Designing a nanobody against a MazG-like protein

The target is the NTP pyrophosphohydrolase MazG-like domain-containing protein from Devosiaceae.

Target sequence: MKPDKDAAQAQLAALTRAVGQVSDTYATRCDIDRDRDWAALKLSEETGELVAAFLKTTGRGRRAGESEDGLRQALEDEAADVLAMLLIFAKQNGIDLTAALERKWFRYLT

Starting nanobody, numbered sequentially along the chain: QVQLVETGGGLVQPGGSLRLSCTASGFTFRYTLMNWVRQAPGKGLEWLSRIIPKSGKAKYADSVKGRFTISRDNAKNTLYLQMNSLQPDDTAVYFCARERLGAFGGIDALDSWGQGTQVTVSS

Predicted complex (target, then binder):
Amino acid sequence: MKPDKDAAQAQLAALTRAVGQVSDTYATRCDIDRDRDWAALKLSEETGELVAAFLKTTGRGRRAGESEDGLRQALEDEAADVLAMLLIFAKQNGIDLTAALERKWFRYLT
Amino acid sequence: QVQLVETGGGLVQPGGSLRLSCTASGFTFRYTLMNWVRQAPGKGLEWLSRIIPKSGKAKYADSVKGRFTISRDNAKNTLYLQMNSLQPDDTAVYFCARERLGAFGGIDALDSWGQGTQVTVSS
Repeated sequence: MKPDKDAAQAQLAALTRAVGQVSDTYATRCDIDRDRDWAALKLSEETGELVAAFLKTTGRGRRAGESEDGLRQALEDEAADVLAMLLIFAKQNGIDLTAALERKWFRYLT
Repeated sequence: QVQLVETGGGLVQPGGSLRLSCTASGFTFRYTLMNWVRQAPGKGLEWLSRIIPKSGKAKYADSVKGRFTISRDNAKNTLYLQMNSLQPDDTAVYFCARERLGAFGGIDALDSWGQGTQVTVSS
């Protein structure tokens, strides 16, 4: 069963506006040069940090006395960072994520 | 893997100078705010300075303003702290630290730390 395309598109647009607003505020306050490569390179970096956080939750990788709740919070925070950078990247490059998902993935739904 | 390595600490007489270096790897240094923090014997952490990635614009704690200068070389992934007019109260372990994405200053904004380098100022 395919997701409601209009509802999915509206939610992604709202999230993209919100994370974009935070990014604009941060870049202005901190004078961040968001050049052509910035979103792509940050997305790659945050994805690596997500994988590292995941390994820690399964007892793999270095742990520094973190609690189980602390490891869970870090995993969730890294997932949010990856999603935020993907949404920003897609906006900067004119990518319609819902249309791409429909074409590439959802056409296989039964 | 994020890695920060401080060097350049040592023993210096009051009024002397030292330059600390911090070599960074495992993240996009040129997009990242970097900080120096110190911990004197038996004391808590004290934030010292922050430097903006591209412009190099910096902020300083009042305790070091005018004596310390933070700088960075983005081509070498290296952060520096030039410390002049050192006094015994500057004796501490000095850490470089990466600022978390989207945070706005303070010790709580720092998500990755070096091992620290000892600076000792003895009369």

All structures and outcomes here are computed predictions, plausible but not confirmed by measurement.

What happens when the nanobody takes T28H in CDR1 and L101A in CDR3? The pair gives a predicted gain in binding. The binder's Thr28 hydrogen-bonds to target Glu45 through both side chain and backbone. His28 keeps the backbone bond, lies against target Leu41 and Glu45, and hydrogen-bonds to the backbone of Leu41. In CDR3, Leu101 rests on target Lys42, whereas the smaller Ala101 meets target Tyr26, and the backbone of nearby Ala103 gains a hydrogen bond to target Arg29. Either mutation could be responsible, and both enter the baseline, the best design so far, from which each new variant is made.

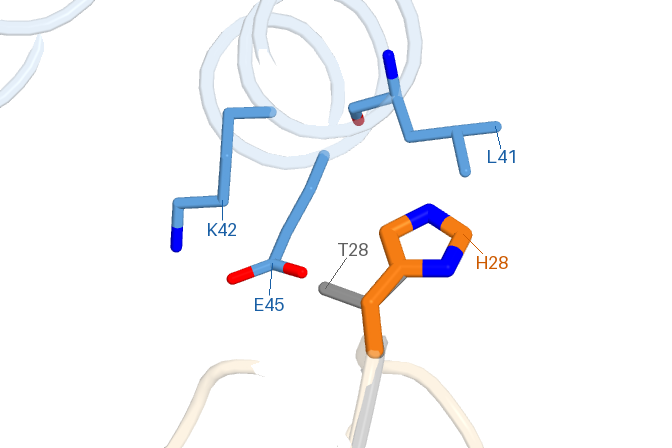
T28H beside target Leu41, Lys42 and Glu45, with the old side chain in gray, the new one in orange and target residues in blue. Here and below, any dashes link polar atoms that lie close in one sampled model; only those that persist from model to model count as bonds in the text.

How does the baseline respond to Y31I in CDR1 with P53N in CDR2? This variant is expected to be a much weaker binder and is dropped. The binder's Tyr31 hydrogen-bonds to target Asp35 and nestles against Asp35, Trp38 and Leu41, while its Pro53 touches target Ile32. Isoleucine has neither tyrosine's ring nor its hydroxyl, which may matter, but the variant cannot be placed reliably on the target, so its contacts are unknown.

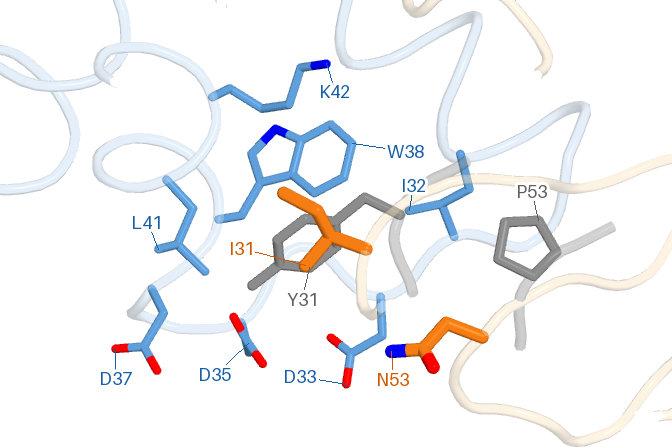
Y31I and P53N, with target residues including Ile32, Asp35, Trp38 and Leu41.

What does R98H, at the start of CDR3, do alone? It brings a large predicted loss, and the arginine stays. The binder's Arg98 forms salt bridges with Glu45 and Glu49 on a target helix. No dependable arrangement of the complex emerges with histidine. Being shorter and mostly uncharged at neutral pH, it is probably a poor partner for this acidic patch.

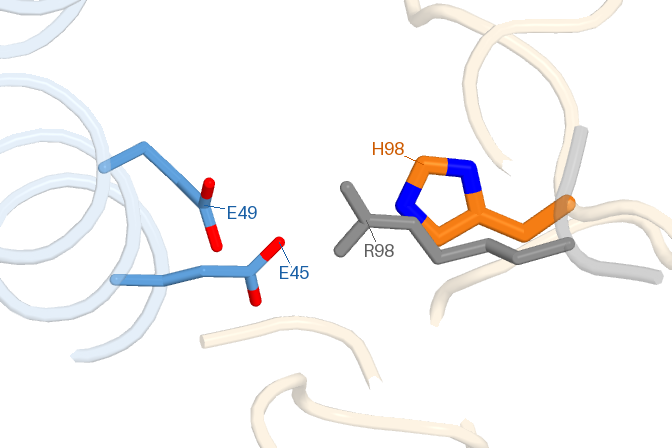
R98H beside target Glu45 and Glu49.

What comes of pairing H28L and Y31M in CDR1? Together they are predicted to weaken binding greatly, so neither is kept. Leucine and methionine are hydrophobic and cannot reproduce the side-chain hydrogen bonds from the binder's His28 to the target's Leu41 backbone, or from its Tyr31 to target Asp35. That is a plausible cause, though the variant's position on the target is too uncertain to show what replaces them.

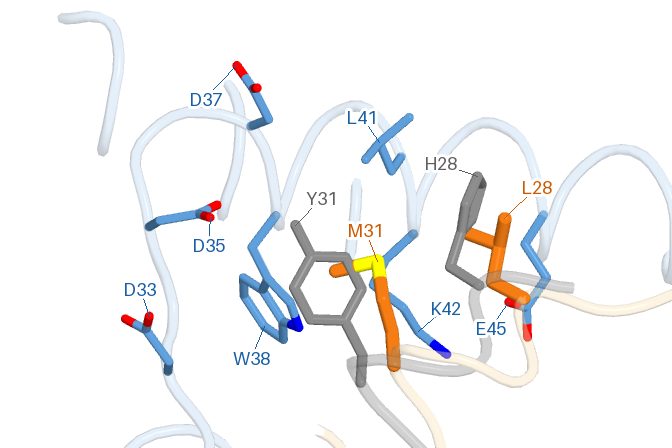
H28L and Y31M, with target residues including Asp35, Trp38, Leu41 and Glu45.

How does Y31F fare alongside P53N? The result is a predicted loss, and the baseline stands. The binder's Phe31 still sits against target Trp38 and Leu41 and also touches Ile32 and Lys42, but without a hydroxyl it has no bond to Asp35. In CDR2, Asn53 trades proline's contact with target Ile32 for a hydrogen bond to the backbone of target Asp31. The binder's Lys54 also leaves target Asp33, and its Ala103 lets go of target Arg29. Since this variant suffers less than Y31I with the same P53N, an aromatic ring seems to suit position 31 better than a branched chain.

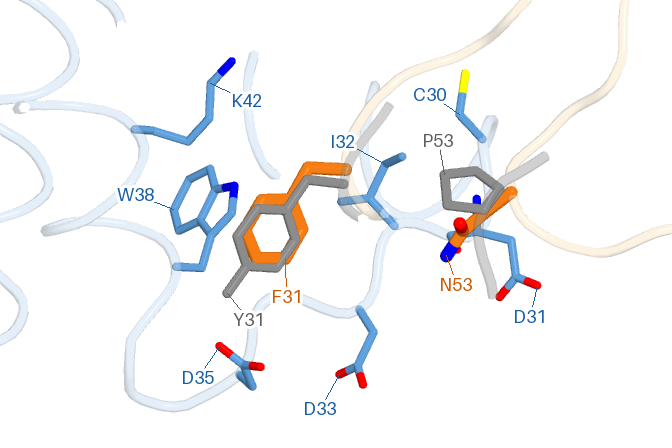
Y31F and P53N, with target residues including Asp31, Ile32, Asp35 and Trp38.

What if the only mutation is Y31P? Binding is predicted to weaken sharply, and Tyr31 remains in the binder. The model finds no convincing placement for this variant. Proline offers neither a hydroxyl for target Asp35 nor a broad ring for target Trp38 and Leu41, and its constrained backbone may also distort CDR1.

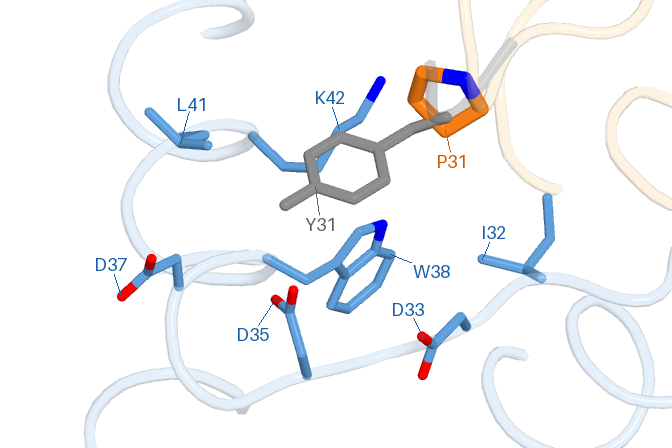
Y31P, with target residues including Asp35, Trp38 and Leu41.

What follows from enlarging neighbors in CDR3 with A101F and G102L? This is expected to be a much stronger binder, and it becomes the baseline. Where the binder's Ala101 meets only target Tyr26, Phe101 reaches Tyr26, Lys42, Glu46 and Met85. Its neighbor Gly102 only grazes target Tyr26 and Arg29, whereas Leu102 settles on Val22 and Tyr26. The binder's Phe104 now contacts that tyrosine too. Covering this largely nonpolar surface probably outweighs the loss of the binder's Arg98 salt bridge to target Glu45 and its Ala103 bond to target Arg29, though the share owed to each mutation is unknown.

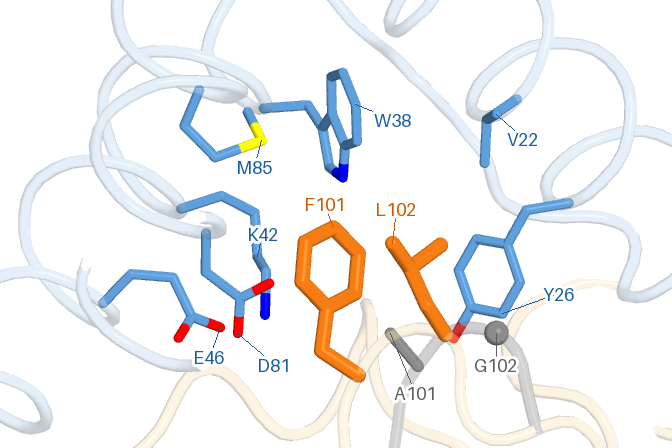
A101F and G102L, with target residues including Val22, Tyr26, Lys42, Glu46 and Met85.

How do S55I in CDR2 and R98Y in CDR3 affect the design? They cause a large predicted loss and are set aside. The binder's Ser55 hydrogen-bonds to target Asp31, while Ile55 can only lean on it. At binder position 98, the salt bridge to target Glu49 becomes a hydrogen bond from neutral tyrosine. Each change plausibly leaves a target carboxylate with a less suitable partner, and the second echoes R98H.

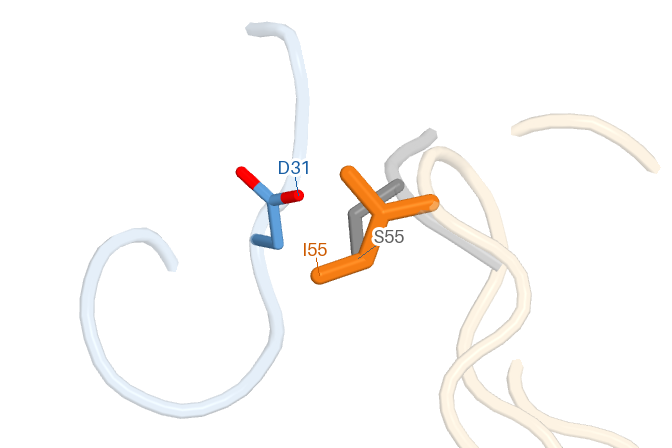
S55I beside target Asp31.

What about P53T with S55Y, both in CDR2? A far weaker binder is expected, so the baseline is unchanged. The binder's Pro53 normally rests on target Ile32, and its Ser55 bonds to target Asp31. Threonine may loosen the loop and tyrosine may be too bulky in serine's place, but the modelled complex is too uncertain to confirm either idea.

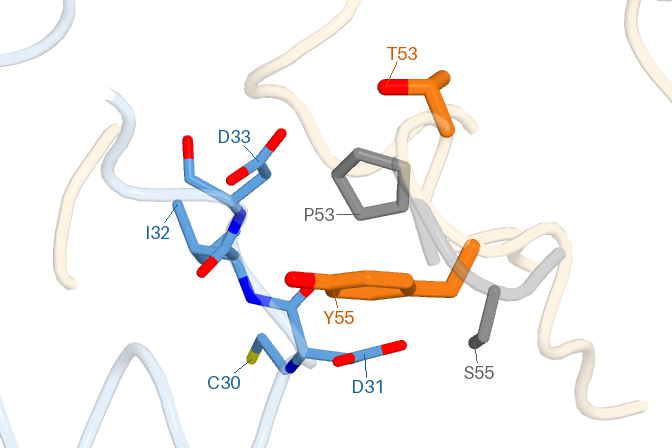
P53T and S55Y, overlaid on the baseline's pose, with target Cys30, Asp31, Ile32 and Asp33.

What does adding a hydroxyl through F101Y do in CDR3? Predicted binding is about the same, and Phe101 is retained. The binder's Tyr101 keeps the contacts with target Tyr26 and Lys42 but not those with Glu46 and Met85, and its Phe104 moves off target Tyr26. This suggests that either ring serves here and that the missing contacts are not decisive.

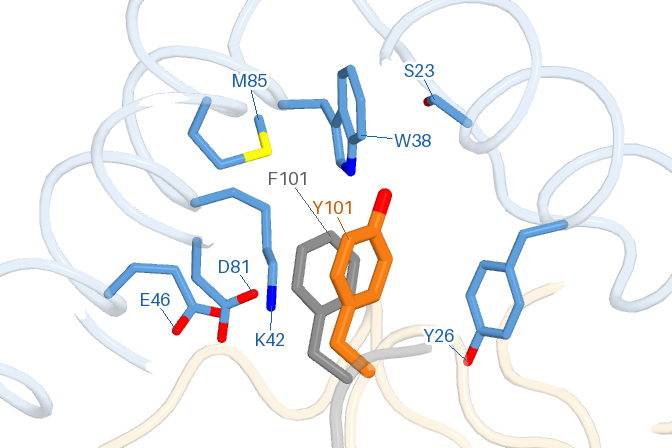
F101Y, with target residues including Tyr26, Lys42, Glu46 and Met85.

How does F104N, farther along CDR3, turn out? It is predicted to strengthen binding and joins the baseline. The binder's Phe104 lies against target Tyr26 and Arg29. Asn104 gives up the tyrosine but stays against the arginine and hydrogen-bonds to it. The backbones of binder Leu102 and Ala103 also gain bonds to that arginine, and binder Phe27 comes to touch target Glu45. A polar amide may suit this charged neighbor better than a bulky hydrophobic ring does.

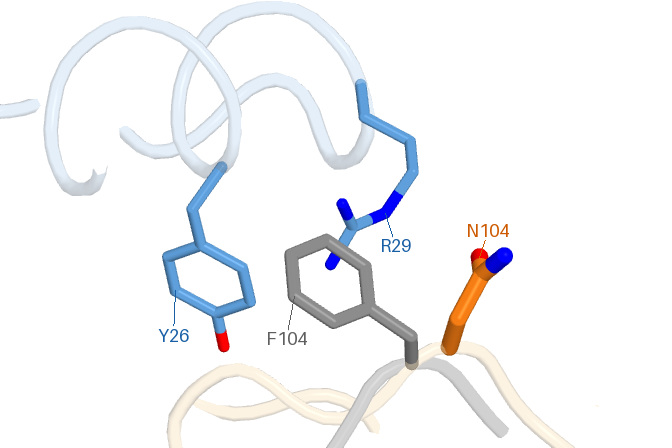
F104N beside target Tyr26 and Arg29.

What is the effect of Y31I in CDR1 combined with L102V in CDR3? The predicted loss is large, and both are discarded. The binder's Ile31 touches target Trp38, Leu41 and Lys42 but lacks tyrosine's bond to Asp35. Its Val102, shorter than leucine, hardly reaches target Val22 and Tyr26 and loses the backbone bond to Arg29. Binder Arg98 regains its salt bridge to target Glu45 and binder Phe101 meets target Trp38, but these additions apparently cannot compensate.

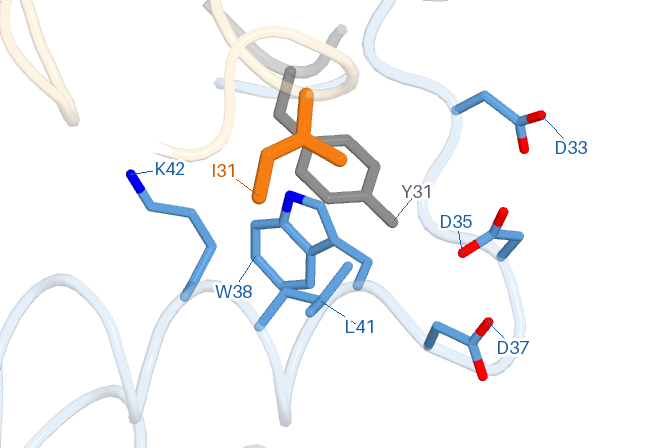
Y31I, with target residues including Asp35, Trp38, Leu41 and Lys42.

What if H28T restores the original CDR1 residue while L102F changes CDR3? The combination is predicted to weaken binding substantially and is not adopted. The binder's Thr28 keeps histidine's contact with target Leu41 and the backbone bond to Glu45, and its side chain now hydrogen-bonds to that glutamate instead of resting on it. Binder Phe102 touches target Val22, Ser23 and Tyr26 but loses the backbone bond to Arg29. The binder's Ser55 also stops bonding to target Asp31, and its Asn104 no longer lies against Arg29. The larger ring may shift the fit, although the reversal at position 28 could contribute too.

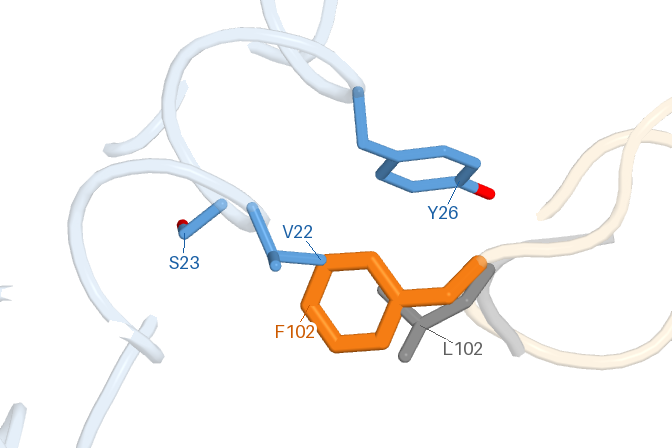
L102F beside target Val22, Ser23 and Tyr26.

Where do L33G in CDR1 and R50M in CDR2 lead? They lead to a large predicted loss, leaving the baseline as it is. The binder's Leu33 sits against target Tyr26 and Cys30, while its Arg50 only brushes Cys30. Neither replacement keeps a stable contact with the target, though binder Phe101 picks up target Asp81. Losing leucine's hydrophobic contact is a likely cause, but an effect of R50M on the nanobody itself cannot be excluded.

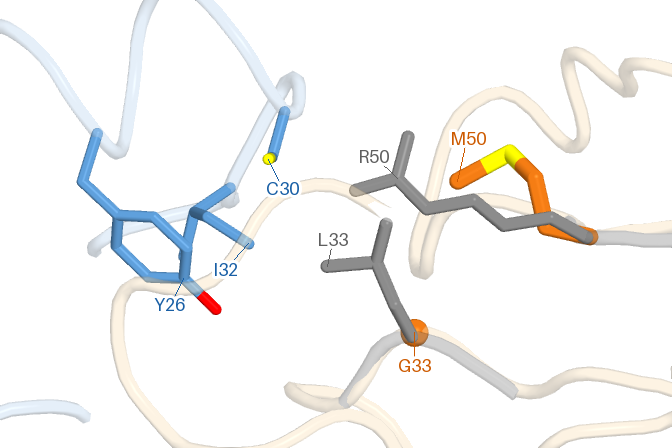
L33G and R50M beside target Tyr26, Cys30 and Ile32.

What happens when N104Q lengthens the amide side chain in CDR3? There is essentially no predicted change, so Asn104 stays. The binder's Gln104 only skims target Arg29, without asparagine's hydrogen bond, and the bond from binder Leu102's backbone to that arginine also goes. The earlier benefit of F104N may therefore owe more to replacing the ring with a polar group than to these particular bonds.

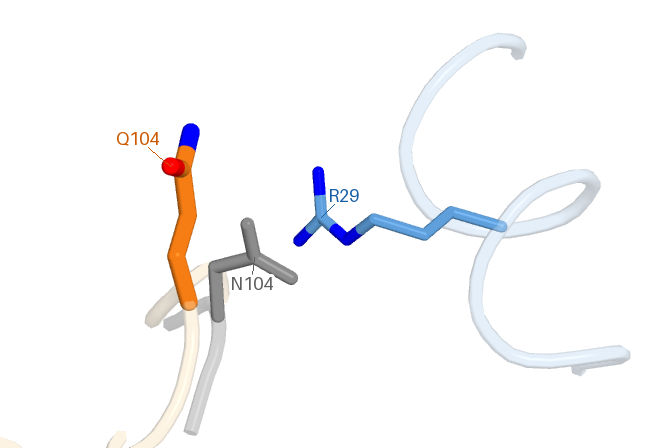
N104Q beside target Arg29.

How does CDR2 take to I52D and P53Y? The variant is expected to bind much more weakly and is not carried forward. The binder's Ile52 rests against target Asp31, so Asp52 brings a negative charge close to another. Binder Tyr53 keeps proline's contact with target Ile32, and also touches Asp33 and hydrogen-bonds to its backbone, while binder Lys57 reaches target Asp31. Repulsion probably outweighs these additions, though removing the proline may have its own cost.

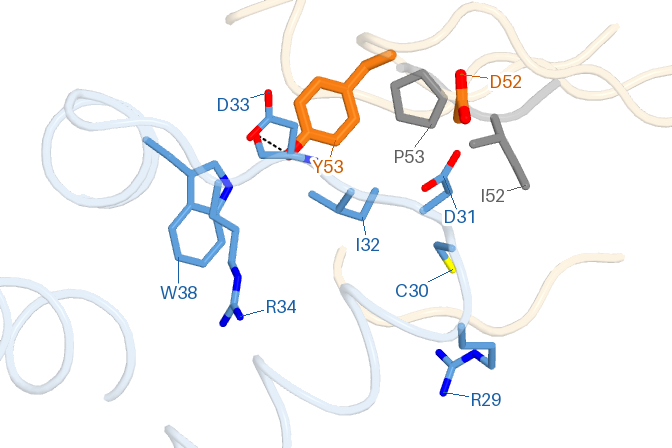
I52D and P53Y, with target residues including Asp31, Ile32 and Asp33.

What results from trimming CDR3 side chains with L102V and N104G? The pair is predicted to weaken binding, and the baseline holds. The binder's Val102 keeps target Tyr26 but loses Val22 and the backbone bond to Arg29. Its Gly104 has no lasting contact in place of asparagine's hold on Arg29, and its Phe27 parts from target Glu45. Both variants containing valine suggest that it is too short here, but neither tests it alone.

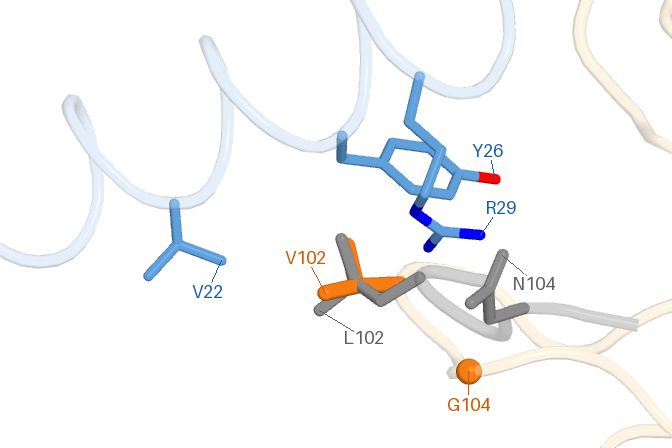
L102V and N104G beside target Val22, Tyr26 and Arg29.

The best design overall carries T28H, L101F, G102L and F104N relative to the start. It is expected to be a much stronger binder than the starting nanobody, and its interface is modelled with confidence.

Final sequence: QVQLVETGGGLVQPGGSLRLSCTASGFHFRYTLMNWVRQAPGKGLEWLSRIIPKSGKAKYADSVKGRFTISRDNAKNTLYLQMNSLQPDDTAVYFCARERFLANGGIDALDSWGQGTQVTVSS

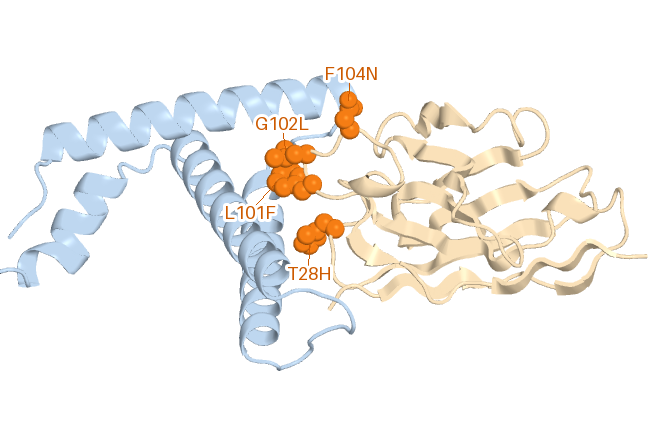
The whole final complex, with the target in pale blue, the binder in pale orange and the side chains that differ from the start as orange spheres.

Against this target, the predictions favor a binder that covers the nonpolar surface around target Val22 and Tyr26 and offers polar or positive partners to the acidic residues. In the binder's CDR3, that means phenylalanine or tyrosine at 101, leucine at 102, an amide at 104 beside target Arg29, and arginine at 98 facing target Glu49. In CDR1, they favor tyrosine at 31, with its ring on target Trp38 and Leu41 and its hydroxyl bonded to Asp35. Support for the binder's His28 and Leu33, and for Ile52, Pro53 and Ser55 along the target loop at Asp31 and Ile32, comes only from paired mutations, as does that for Leu102.

The predictions argue against replacing the binder's Tyr31, removing the positive charge at 98, stripping the side chain from 33, or placing an acid next to target Asp31. They also favor fit over added contact, since several variants touch new target residues and are still expected to be weaker binders.